Interviewer: What is the target here?

Designer: A cold-shock domain (CSD) protein, possibly just one domain of a longer chain. Such domains are known for binding single-stranded nucleic acids.

Interviewer: The binder is an antibody Fv, with each chain numbered sequentially from its first residue. These are the sequences.
Target: MMEGTVKWFNIKKGYGFITGDDGEDYFVHYTAIKDQAFVHDNDRVSFDTAQTERGKQAQNVVPLGD
Starting binder: VH: EVQLQQSGPELVKPGASVKMSCKASGYTVTWLSTHWNKQSHGKSLEWIGYILTNNGKAGYNHKFKGKATLTVDKSSSTAYMDVRTLTSEDSAVYYCGRVDEFGETYWGQGTTLTVSS VL: DVLMTQTPLSLPVSLGDQASISCRSSQTLSSSESEQLIEWYLQKPGQSPKLLIYKLSERASGVPDRFSGSGSGTDFTLKISRVEAEDLGVYYCFQDGNDQSTFGGGTKLEIK

Predicted complex (target, then binder):
Amino acid sequence: MMEGTVKWFNIKKGYGFITGDDGEDYFVHYTAIKDQAFVHDNDRVSFDTAQTERGKQAQNVVPLGD
Amino acid sequence: EVQLQQSGPELVKPGASVKMSCKASGYTVTWLSTHWNKQSHGKSLEWIGYILTNNGKAGYNHKFKGKATLTVDKSSSTAYMDVRTLTSEDSAVYYCGRVDEFGETYWGQGTTLTVSS
Amino acid sequence: DVLMTQTPLSLPVSLGDQASISCRSSQTLSSSESEQLIEWYLQKPGQSPKLLIYKLSERASGVPDRFSGSGSGTDFTLKISRVEAEDLGVYYCFQDGNDQSTFGGGTKLEIK
Repeated sequence: MMEGTVKWFNIKKGYGFITGDDGEDYFVHYTAIKDQAFVHDNDRVSFDTAQTERGKQAQNVVPLGD
Repeated sequence: EVQLQQSGPELVKPGASVKMSCKASGYTVTWLSTHWNKQSHGKSLEWIGYILTNNGKAGYNHKFKGKATLTVDKSSSTAYMDVRTLTSEDSAVYYCGRVDEFGETYWGQGTTLTVSS
Repeated sequence: DVLMTQTPLSLPVSLGDQASISCRSSQTLSSSESEQLIEWYLQKPGQSPKLLIYKLSERASGVPDRFSGSGSGTDFTLKISRVEAEDLGVYYCFQDGNDQSTFGGGTKLEIK
């Protein structure tokens, strides 16, 4: 489990990218976010990493509210 | 594969309202937005707004607030656009589009609206 | 709101030419905004618009590699390395912002 910051998230498209604390970018689809909640630019999140044919992805994304 | 079917052409009088539809088929439940666009006189495209299938939240181009209303019927996978108080300036082809799970947008065939006295 | 100004309005070419279509935003976009917001569409005669490029430079499924998108700041470009007859039509750039989205005015790619 890694922490990171939402780089951007496009609500109309339902996807975005998270910059992990490792400095790498991870694709996030809204269905990978807890309760299918939307996130916003610069939100802090925790997530699991995955490598797919389309690149690095974030899974089990949980907003770190406070 | 996403396939979008839009309702047929409309010929209406000024002052009336019209409600057009955009139905997805071959579509799984994973939701995405439905976007609406206008193309007047075979000219440039204008973005009207979007609606989220999941919760029905809509966002509008400022130019179309109060003119267009977007709704969705999740059970039939159909999005609707109601255009009110029609004038000749509303004559256009109206397109719907949907974003797939990879972020690509697919368009319907368009609905031609002709407002004529 | 971010406005998108396309040039040229009409681009006459011979088949096999390289073509370049420019789109300029009214506001400077950061690299993050550019890779989120910039798309290109082709509308062939009598057809609905179809996505060519999204996320600034990524080709949509089925789009040939002769199409490429690039740009930064206010200046964005679609290039076609060798124009084919199936490429003729009107090209639109599109800025897909979280609040307001805008199309460019269109560029008609046509035979000389």
What does the site look like?

Designer: It is basic and aromatic. The target offers lysines K7, K12 and K13 beside rings such as W8, Y15, F17, H29, Y30 and F38, with R54 at one edge. Everything described here, structures and outcomes alike, is computed by a structural model: likely, but not verified by measurement.

Interviewer: Trial 1 is heavy-chain F102G + light-chain Y54V, in CDR-H3 and the light-chain framework. What's the binding outcome?

Designer: No meaningful shift is predicted, so the starting design stays the current lead. Heavy-chain F102 rests against the target's R54; G102 gives that up and only grazes H29. Light-chain position 54 touches Y15 lightly either way. Heavy-chain L32, S33 and L52 gain contacts with K13, K12 and I11, which may offset the lost ring.

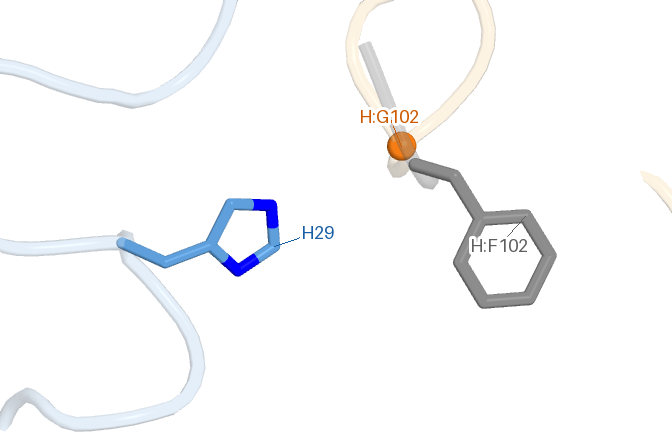
Close-up of heavy-chain F102G with the old side chain in gray, the new one in orange and the target's H29 in blue, the old binder laid onto the new pose. Here and below, any dashes link polar atoms that lie close in one sampled model; the text follows the consensus of the predictions, so the two can differ.

Interviewer: Trial 2 is heavy-chain Y50L + light-chain E39N, in CDR-H2 and CDR-L1. Does it impair binding to the target?

Designer: Yes, binding is predicted to be impaired, by a large margin, and the lead stands. In the lead, heavy-chain Y50 lies against the target's K12, and light-chain E39 forms a salt bridge with K13. The variant's modelled pose is too uncertain to read new contacts from. Asparagine has no charge to pair with a lysine, which probably hurts, but the two replacements can't be separated.

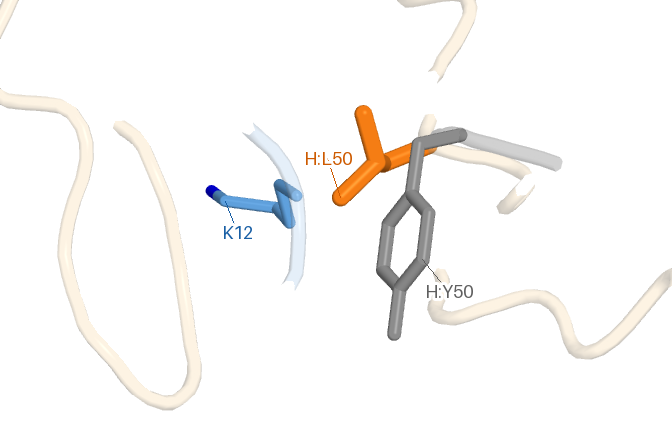
Close-up of heavy-chain Y50L near the target's K12, the variant laid onto the earlier design's pose.

Interviewer: Imagine a version that differs from the current lead only by heavy-chain V99W + light-chain S32F, in CDR-H3 and CDR-L1. How would its affinity compare in trial 3?

Designer: Comparable affinity is expected, so nothing is carried forward. Heavy-chain W99 covers both K12 and K13, where V99 covers K13 alone. Light-chain F32 settles against K7, W8 and F17, which S32 hardly reaches. Meanwhile heavy-chain T105 loses its hydrogen bond to K13. The added aromatic surface seemingly buys little net gain.

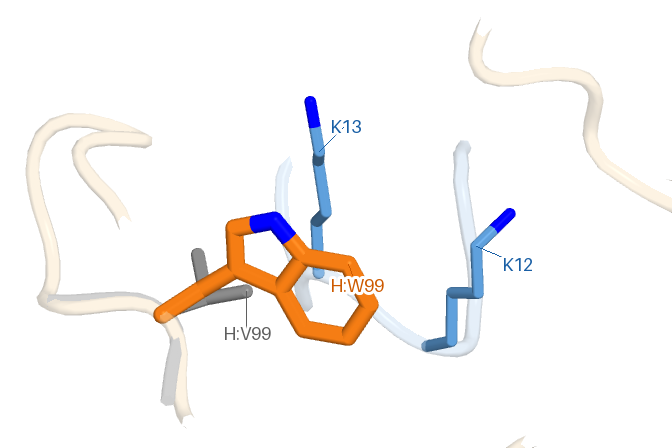
Close-up of heavy-chain V99W with the target's K12 and K13.

Interviewer: Trial 4 is heavy-chain S33L + F102M, in CDR-H1 and CDR-H3. What's the binding outcome?

Designer: A reduction, by prediction, and the lead is unchanged. The S33 side chain hydrogen-bonds to the backbone of the target's K12, and F102 leans on R54. No reliable pose emerges for the variant. Leucine can't make a side-chain hydrogen bond, a likely part of the cost, though F102M may share the blame.

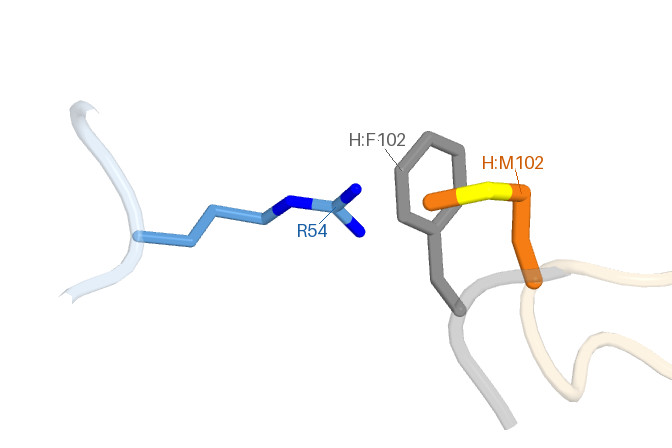
Close-up of heavy-chain F102M with the target's R54.

Interviewer: Trial 5 is heavy-chain V99E + G103E, both in CDR-H3. Does this pair impair binding?

Designer: Yes, the model expects weaker binding, and the pair is dropped. V99 sits against K13 and G103 lightly touches Y15. The new pose is uncertain, so the contacts don't explain the loss. Acids near lysines might look promising, but here any attraction evidently doesn't pay for the change.

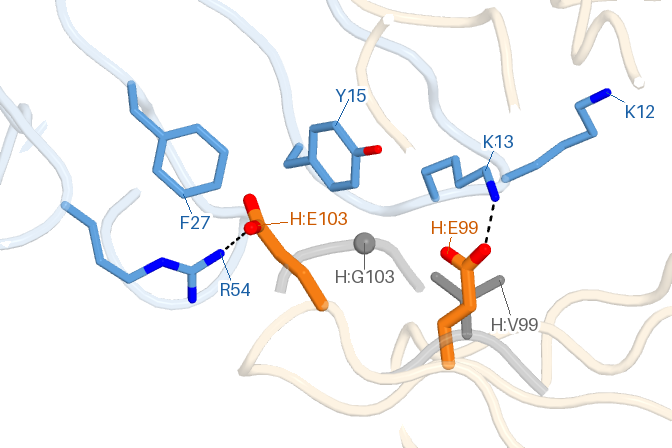
Close-up of heavy-chain V99E + G103E with the target's K12, K13, Y15, F27 and R54.

Interviewer: For trial 6, imagine the current lead with only heavy-chain F102I + light-chain Y54R. How would its affinity compare?

Designer: Roughly unchanged, according to the prediction, so the lead stays put. Heavy-chain I102 leaves R54 and makes slight contact with Y15 and H29. Light-chain R54 makes no lasting contact with the target. The heavy-chain T105 hydrogen bond to K13 disappears, while S33 gains contact with K12, and Y50 and L52 with I11. Those gains may balance the losses.

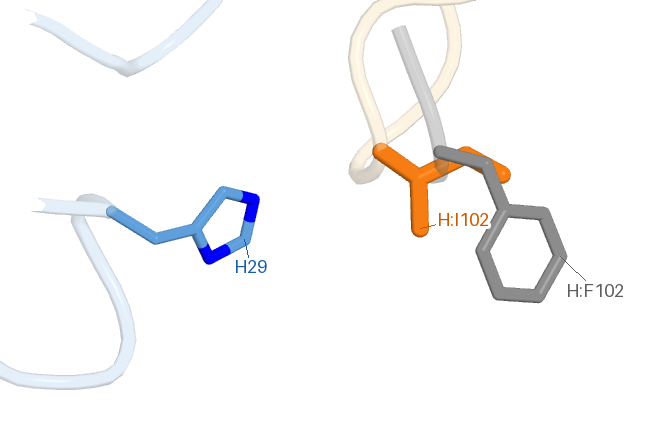
Close-up of heavy-chain F102I with the target's H29, the old binder laid onto the new pose.

Interviewer: Trial 7 is light-chain S32A + D96V, in CDR-L1 and CDR-L3. What's the binding outcome?

Designer: A predicted reduction; neither replacement is kept. D96 is a busy residue: its side chain forms salt bridges with the target's K12 and K13, and its backbone hydrogen-bonds to N10. S32 only skims K7 and W8. The variant's pose can't be trusted in detail, but valine has no charge to offer two lysines, the likelier source of the loss.

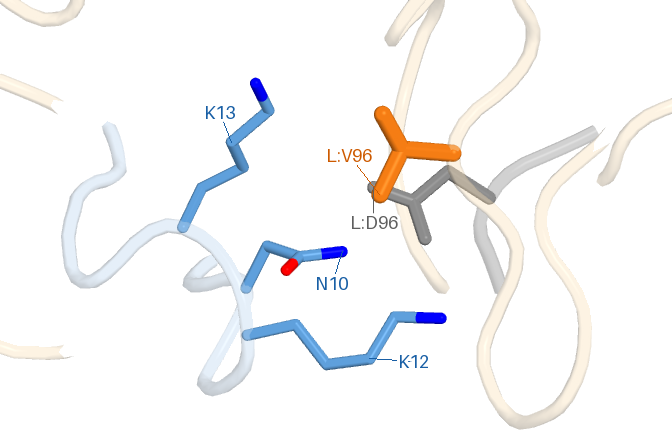
Close-up of light-chain D96V with the target's N10, K12 and K13.

Interviewer: Trial 8 is heavy-chain V99I alone, in CDR-H3. Does it impair binding?

Designer: No; binding is predicted to be left intact, neither better nor worse, and the lead remains. Isoleucine keeps valine's contact with K13. T105 loses its hydrogen bond to K13, seemingly at little cost. The two side chains are similar in size and equally greasy, which fits the flat result.

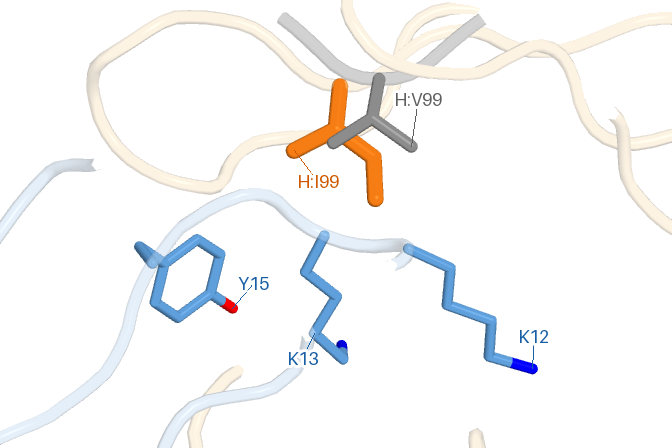
Close-up of heavy-chain V99I with the target's K12, K13 and Y15.

Interviewer: Imagine a version that differs from the current lead only by light-chain E35Y + S101D, in CDR-L1 and CDR-L3. How would its affinity compare in trial 9?

Designer: About the same, as modelled, so it isn't adopted. Position 35 has no steady target contact before or after. At 101, serine's hydrogen bond to K12 becomes aspartate's salt bridge with K12. The N98 backbone also gains a hydrogen bond to K12, but light-chain Q36 lets go of W8, which may cancel the benefit.

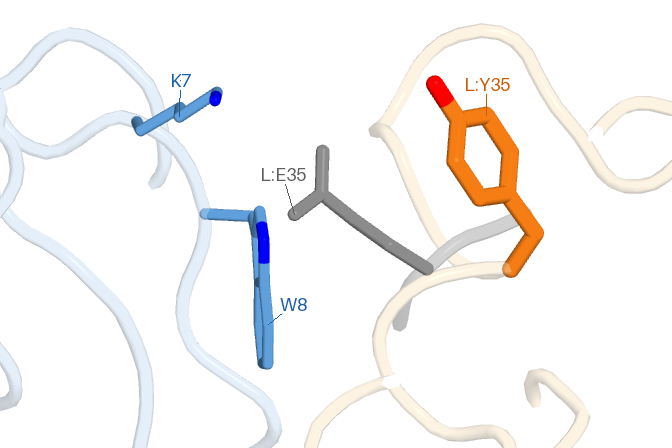
Close-up of light-chain E35Y with the target's K7 and W8.

Interviewer: Trial 10 is light-chain S32N + N98S, in CDR-L1 and CDR-L3. What's the binding outcome?

Designer: An improvement, and a large one by prediction. Both replacements are carried forward in a new lead. N32 has no steady target contact, while the S98 backbone hydrogen-bonds to K12. Across the interface, heavy-chain L32 now also reaches Y15 and H29, and the S33 side chain hydrogen-bonds to the backbone of K13. Contacts from heavy-chain T105 and light-chain K55 and G97 are lost. Leucine's better burial among rings may help, but the pair's effects can't be divided.

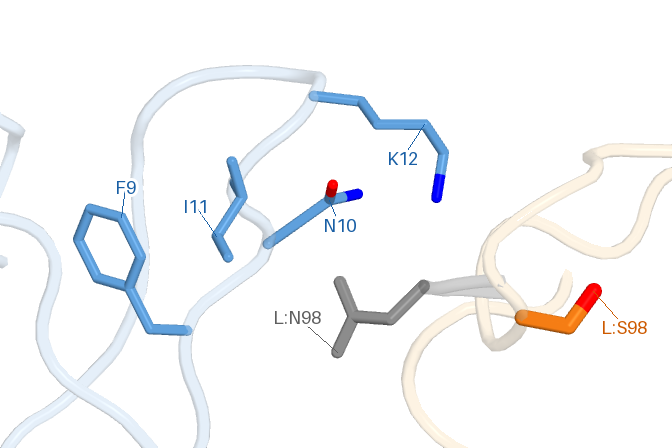
Close-up of light-chain N98S with the target's F9, N10, I11 and K12.

Interviewer: Trial 11 is heavy-chain L32V + light-chain Q36L, both in first CDRs. Does it impair binding?

Designer: Yes, severely, in the model's estimate, so the trial 10 design remains the lead. Heavy-chain L32 touches Y15, H29 and Y30, and its backbone hydrogen-bonds to Y30. V32 keeps only the Y30 side-chain contact, adding K13. Light-chain L36 loses W8. The whole pose shifts, and S33 loses its hydrogen bond to the K13 backbone. Valine is shorter, so it probably fills the aromatic patch less well.

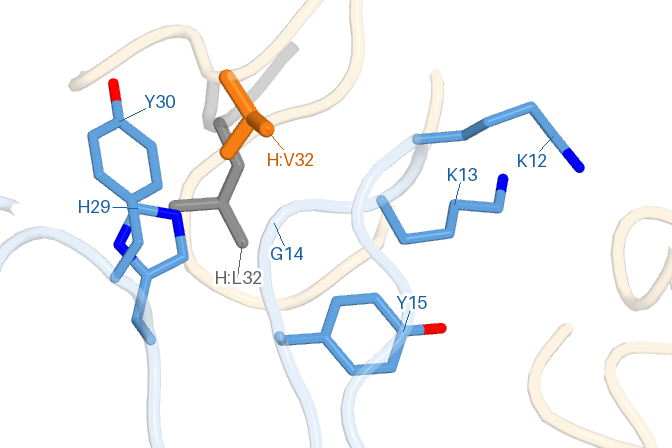
Close-up of heavy-chain L32V with the target's K12, K13, G14, Y15, H29 and Y30.

Interviewer: For trial 12, imagine the current lead with only heavy-chain T34A, in CDR-H1. How would its affinity compare?

Designer: Higher affinity is predicted, a plain gain, and T34A joins the lead. Neither threonine nor alanine has a steady contact with the target, and no other contact changes. The interface therefore doesn't explain the gain.

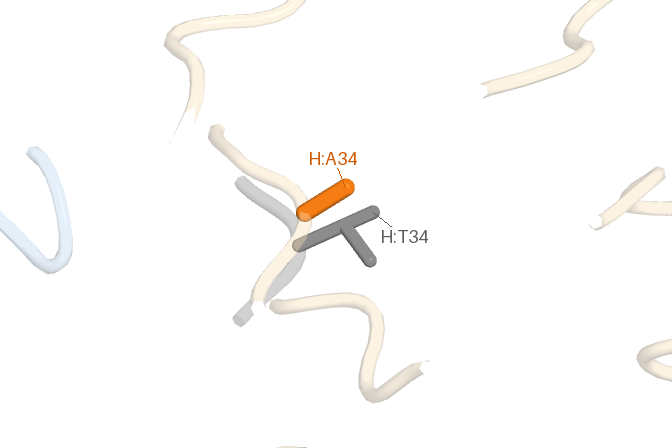
Close-up of heavy-chain T34A, with no target residue close enough to be drawn.

Interviewer: Trial 13 is heavy-chain L32Q + Y50E, in CDR-H1 and CDR-H2. What's the binding outcome?

Designer: A steep predicted reduction; the lead is unchanged. L32 holds its place among Y15, H29 and Y30, and Y50 lies against K12. No dependable pose comes back, so the replacement contacts are unknown. Polar glutamine is probably a poor substitute for leucine among the rings, although Y50E could be equally responsible.

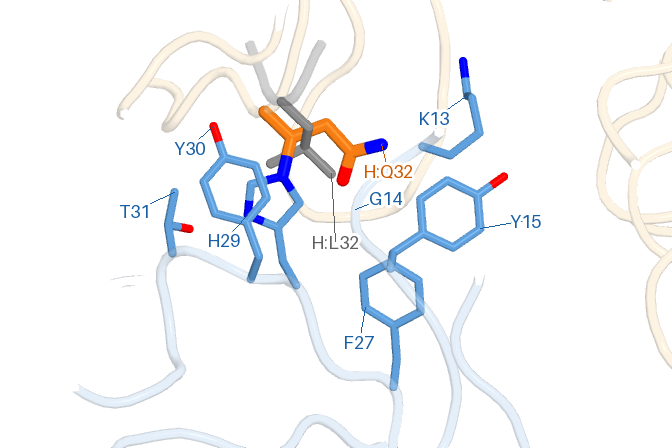
Close-up of heavy-chain L32Q with the target's K13, G14, Y15, F27, H29, Y30 and T31.

Interviewer: Trial 14 is heavy-chain W31D + T53L, in CDR-H1 and CDR-H2. Does it impair binding?

Designer: No, it is predicted to improve binding, and both replacements enter the lead. W31 makes only glancing contact with Y30, and D31 makes none that lasts. Position 53 hydrogen-bonds to Y30 through its backbone, so that link survives the swap. The E101 backbone gains a hydrogen bond to H29, while light-chain K55 leaves F17. The new H29 bond may contribute, but the credit can't be assigned to either replacement.

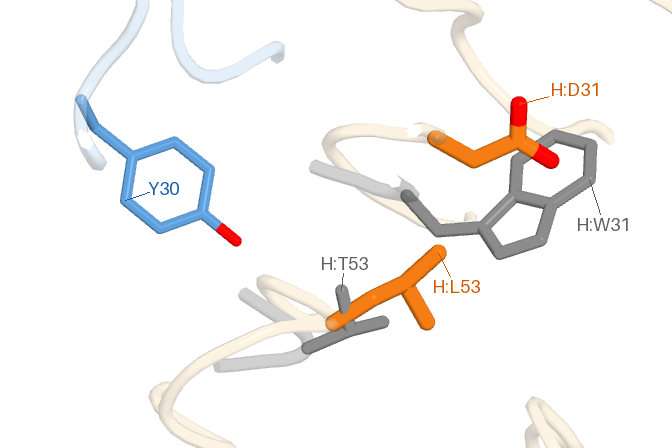
Close-up of heavy-chain T53L + W31D with the target's Y30.

Interviewer: Imagine a version that differs from the current lead only by heavy-chain L52V, in CDR-H2. How would its affinity compare in trial 15?

Designer: Far lower, by prediction, so leucine stays. L52 touches both Y30 and F38; V52 keeps only F38. Heavy-chain L32 also loses Y15 and its backbone hydrogen bond to Y30, and S33 loses its bond to the K13 backbone. New contacts, such as E101 against H29, don't compensate. Valine's shorter side chain likely fails to span both rings.

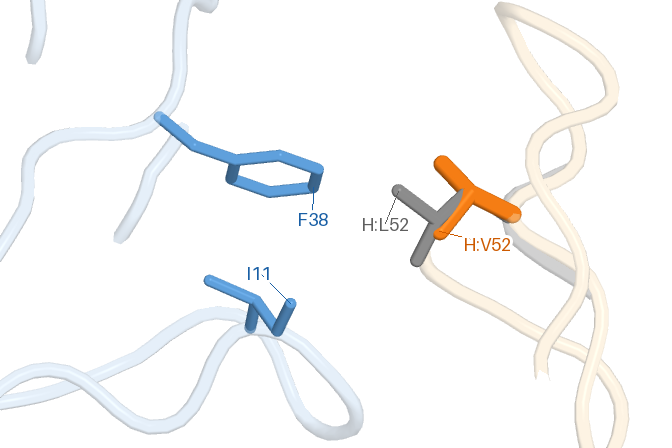
Close-up of heavy-chain L52V with the target's I11 and F38, the old binder laid onto the new pose.

Interviewer: Trial 16 is light-chain E33Y + S101D, in CDR-L1 and CDR-L3. What's the binding outcome?

Designer: A reduction is predicted, and the pair is set aside. Y33 touches K7 as well as E33's partner W8, and D101 forms a salt bridge with K12. Yet the heavy-chain E101 backbone loses its hydrogen bond to H29, and light-chain K55 leaves W8. Those losses may outweigh the gains, but the contacts give a mixed picture.

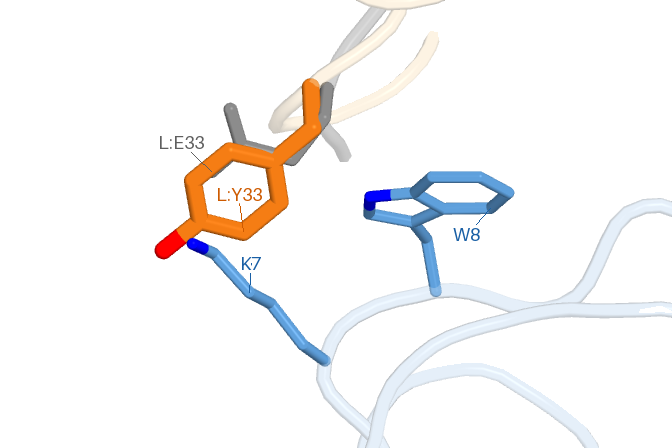
Close-up of light-chain E33Y with the target's K7 and W8.

Interviewer: Trial 17 is heavy-chain L32K + light-chain S31Y, both in first CDRs. Does it impair binding?

Designer: Yes, heavily, according to the prediction, and the lead stands. Heavy-chain K32 keeps Y30 but loses Y15, H29 and the backbone hydrogen bond. S33 loses K13, and L52 loses Y30. Light-chain Y31 gains W8 and N10, evidently not enough to compensate. Placing a positive charge near the target's lysines is a likely problem.

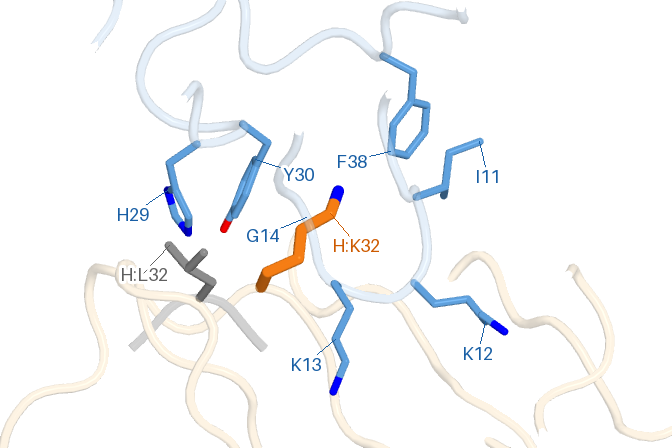
Close-up of heavy-chain L32K with the target's I11, K12, K13, G14, H29, Y30 and F38.

Interviewer: Which design is the overall best?

Designer: The trial 14 design, predicted to bind far better than the start. It carries light-chain S32N + N98S and heavy-chain T34A + W31D + T53L.
Final binder: VH: EVQLQQSGPELVKPGASVKMSCKASGYTVTDLSAHWNKQSHGKSLEWIGYILLNNGKAGYNHKFKGKATLTVDKSSSTAYMDVRTLTSEDSAVYYCGRVDEFGETYWGQGTTLTVSS VL: DVLMTQTPLSLPVSLGDQASISCRSSQTLSSNESEQLIEWYLQKPGQSPKLLIYKLSERASGVPDRFSGSGSGTDFTLKISRVEAEDLGVYYCFQDGSDQSTFGGGTKLEIK

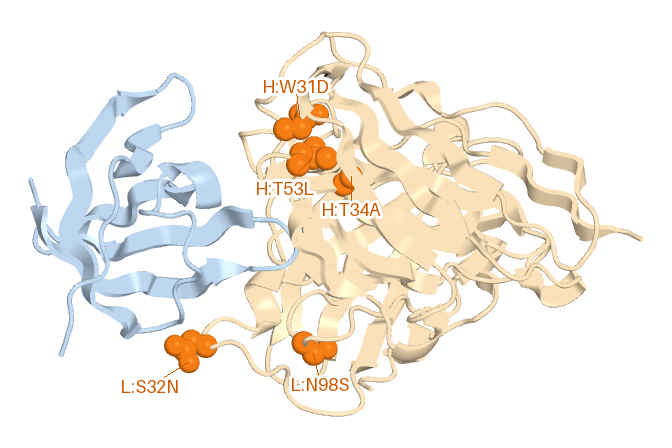
The whole final complex, with the target pale blue, the binder pale orange and the side chains that differ from the start shown as orange spheres.

Interviewer: So what does this target want from a binder?

Designer: The predictions favor a greasy heavy-chain anchor against the target's rings. Position 32 wants leucine: valine, glutamine and lysine all come with large losses, though always alongside another replacement. Position 52 also wants leucine, and there L52V alone shows the cost.

Around K12 and K13, they favor keeping light-chain D96 and E39 acidic, heavy-chain Y50 aromatic and S33 small and able to hydrogen-bond. Each was changed only in losing pairs, so those lessons are less certain. Extra acids are no sure gain: light-chain S101D forms a salt bridge with K12 without improving either pair it appears in, and heavy-chain V99E + G103E is predicted to weaken binding.

Some positions are forgiving. Heavy-chain V99 accepts isoleucine, and tryptophan in a neutral pair. F102 can become glycine or isoleucine in neutral pairs, while methionine appears only in a losing one.

Finally, not every gain comes from direct contact. Heavy-chain T34A helps without touching the target, and the winning pairs, light-chain S32N + N98S and heavy-chain W31D + T53L, are best kept whole until their members are tested separately. What to avoid is clearest: shortening the leucines at heavy-chain 32 and 52, or putting polar or positively charged groups at 32.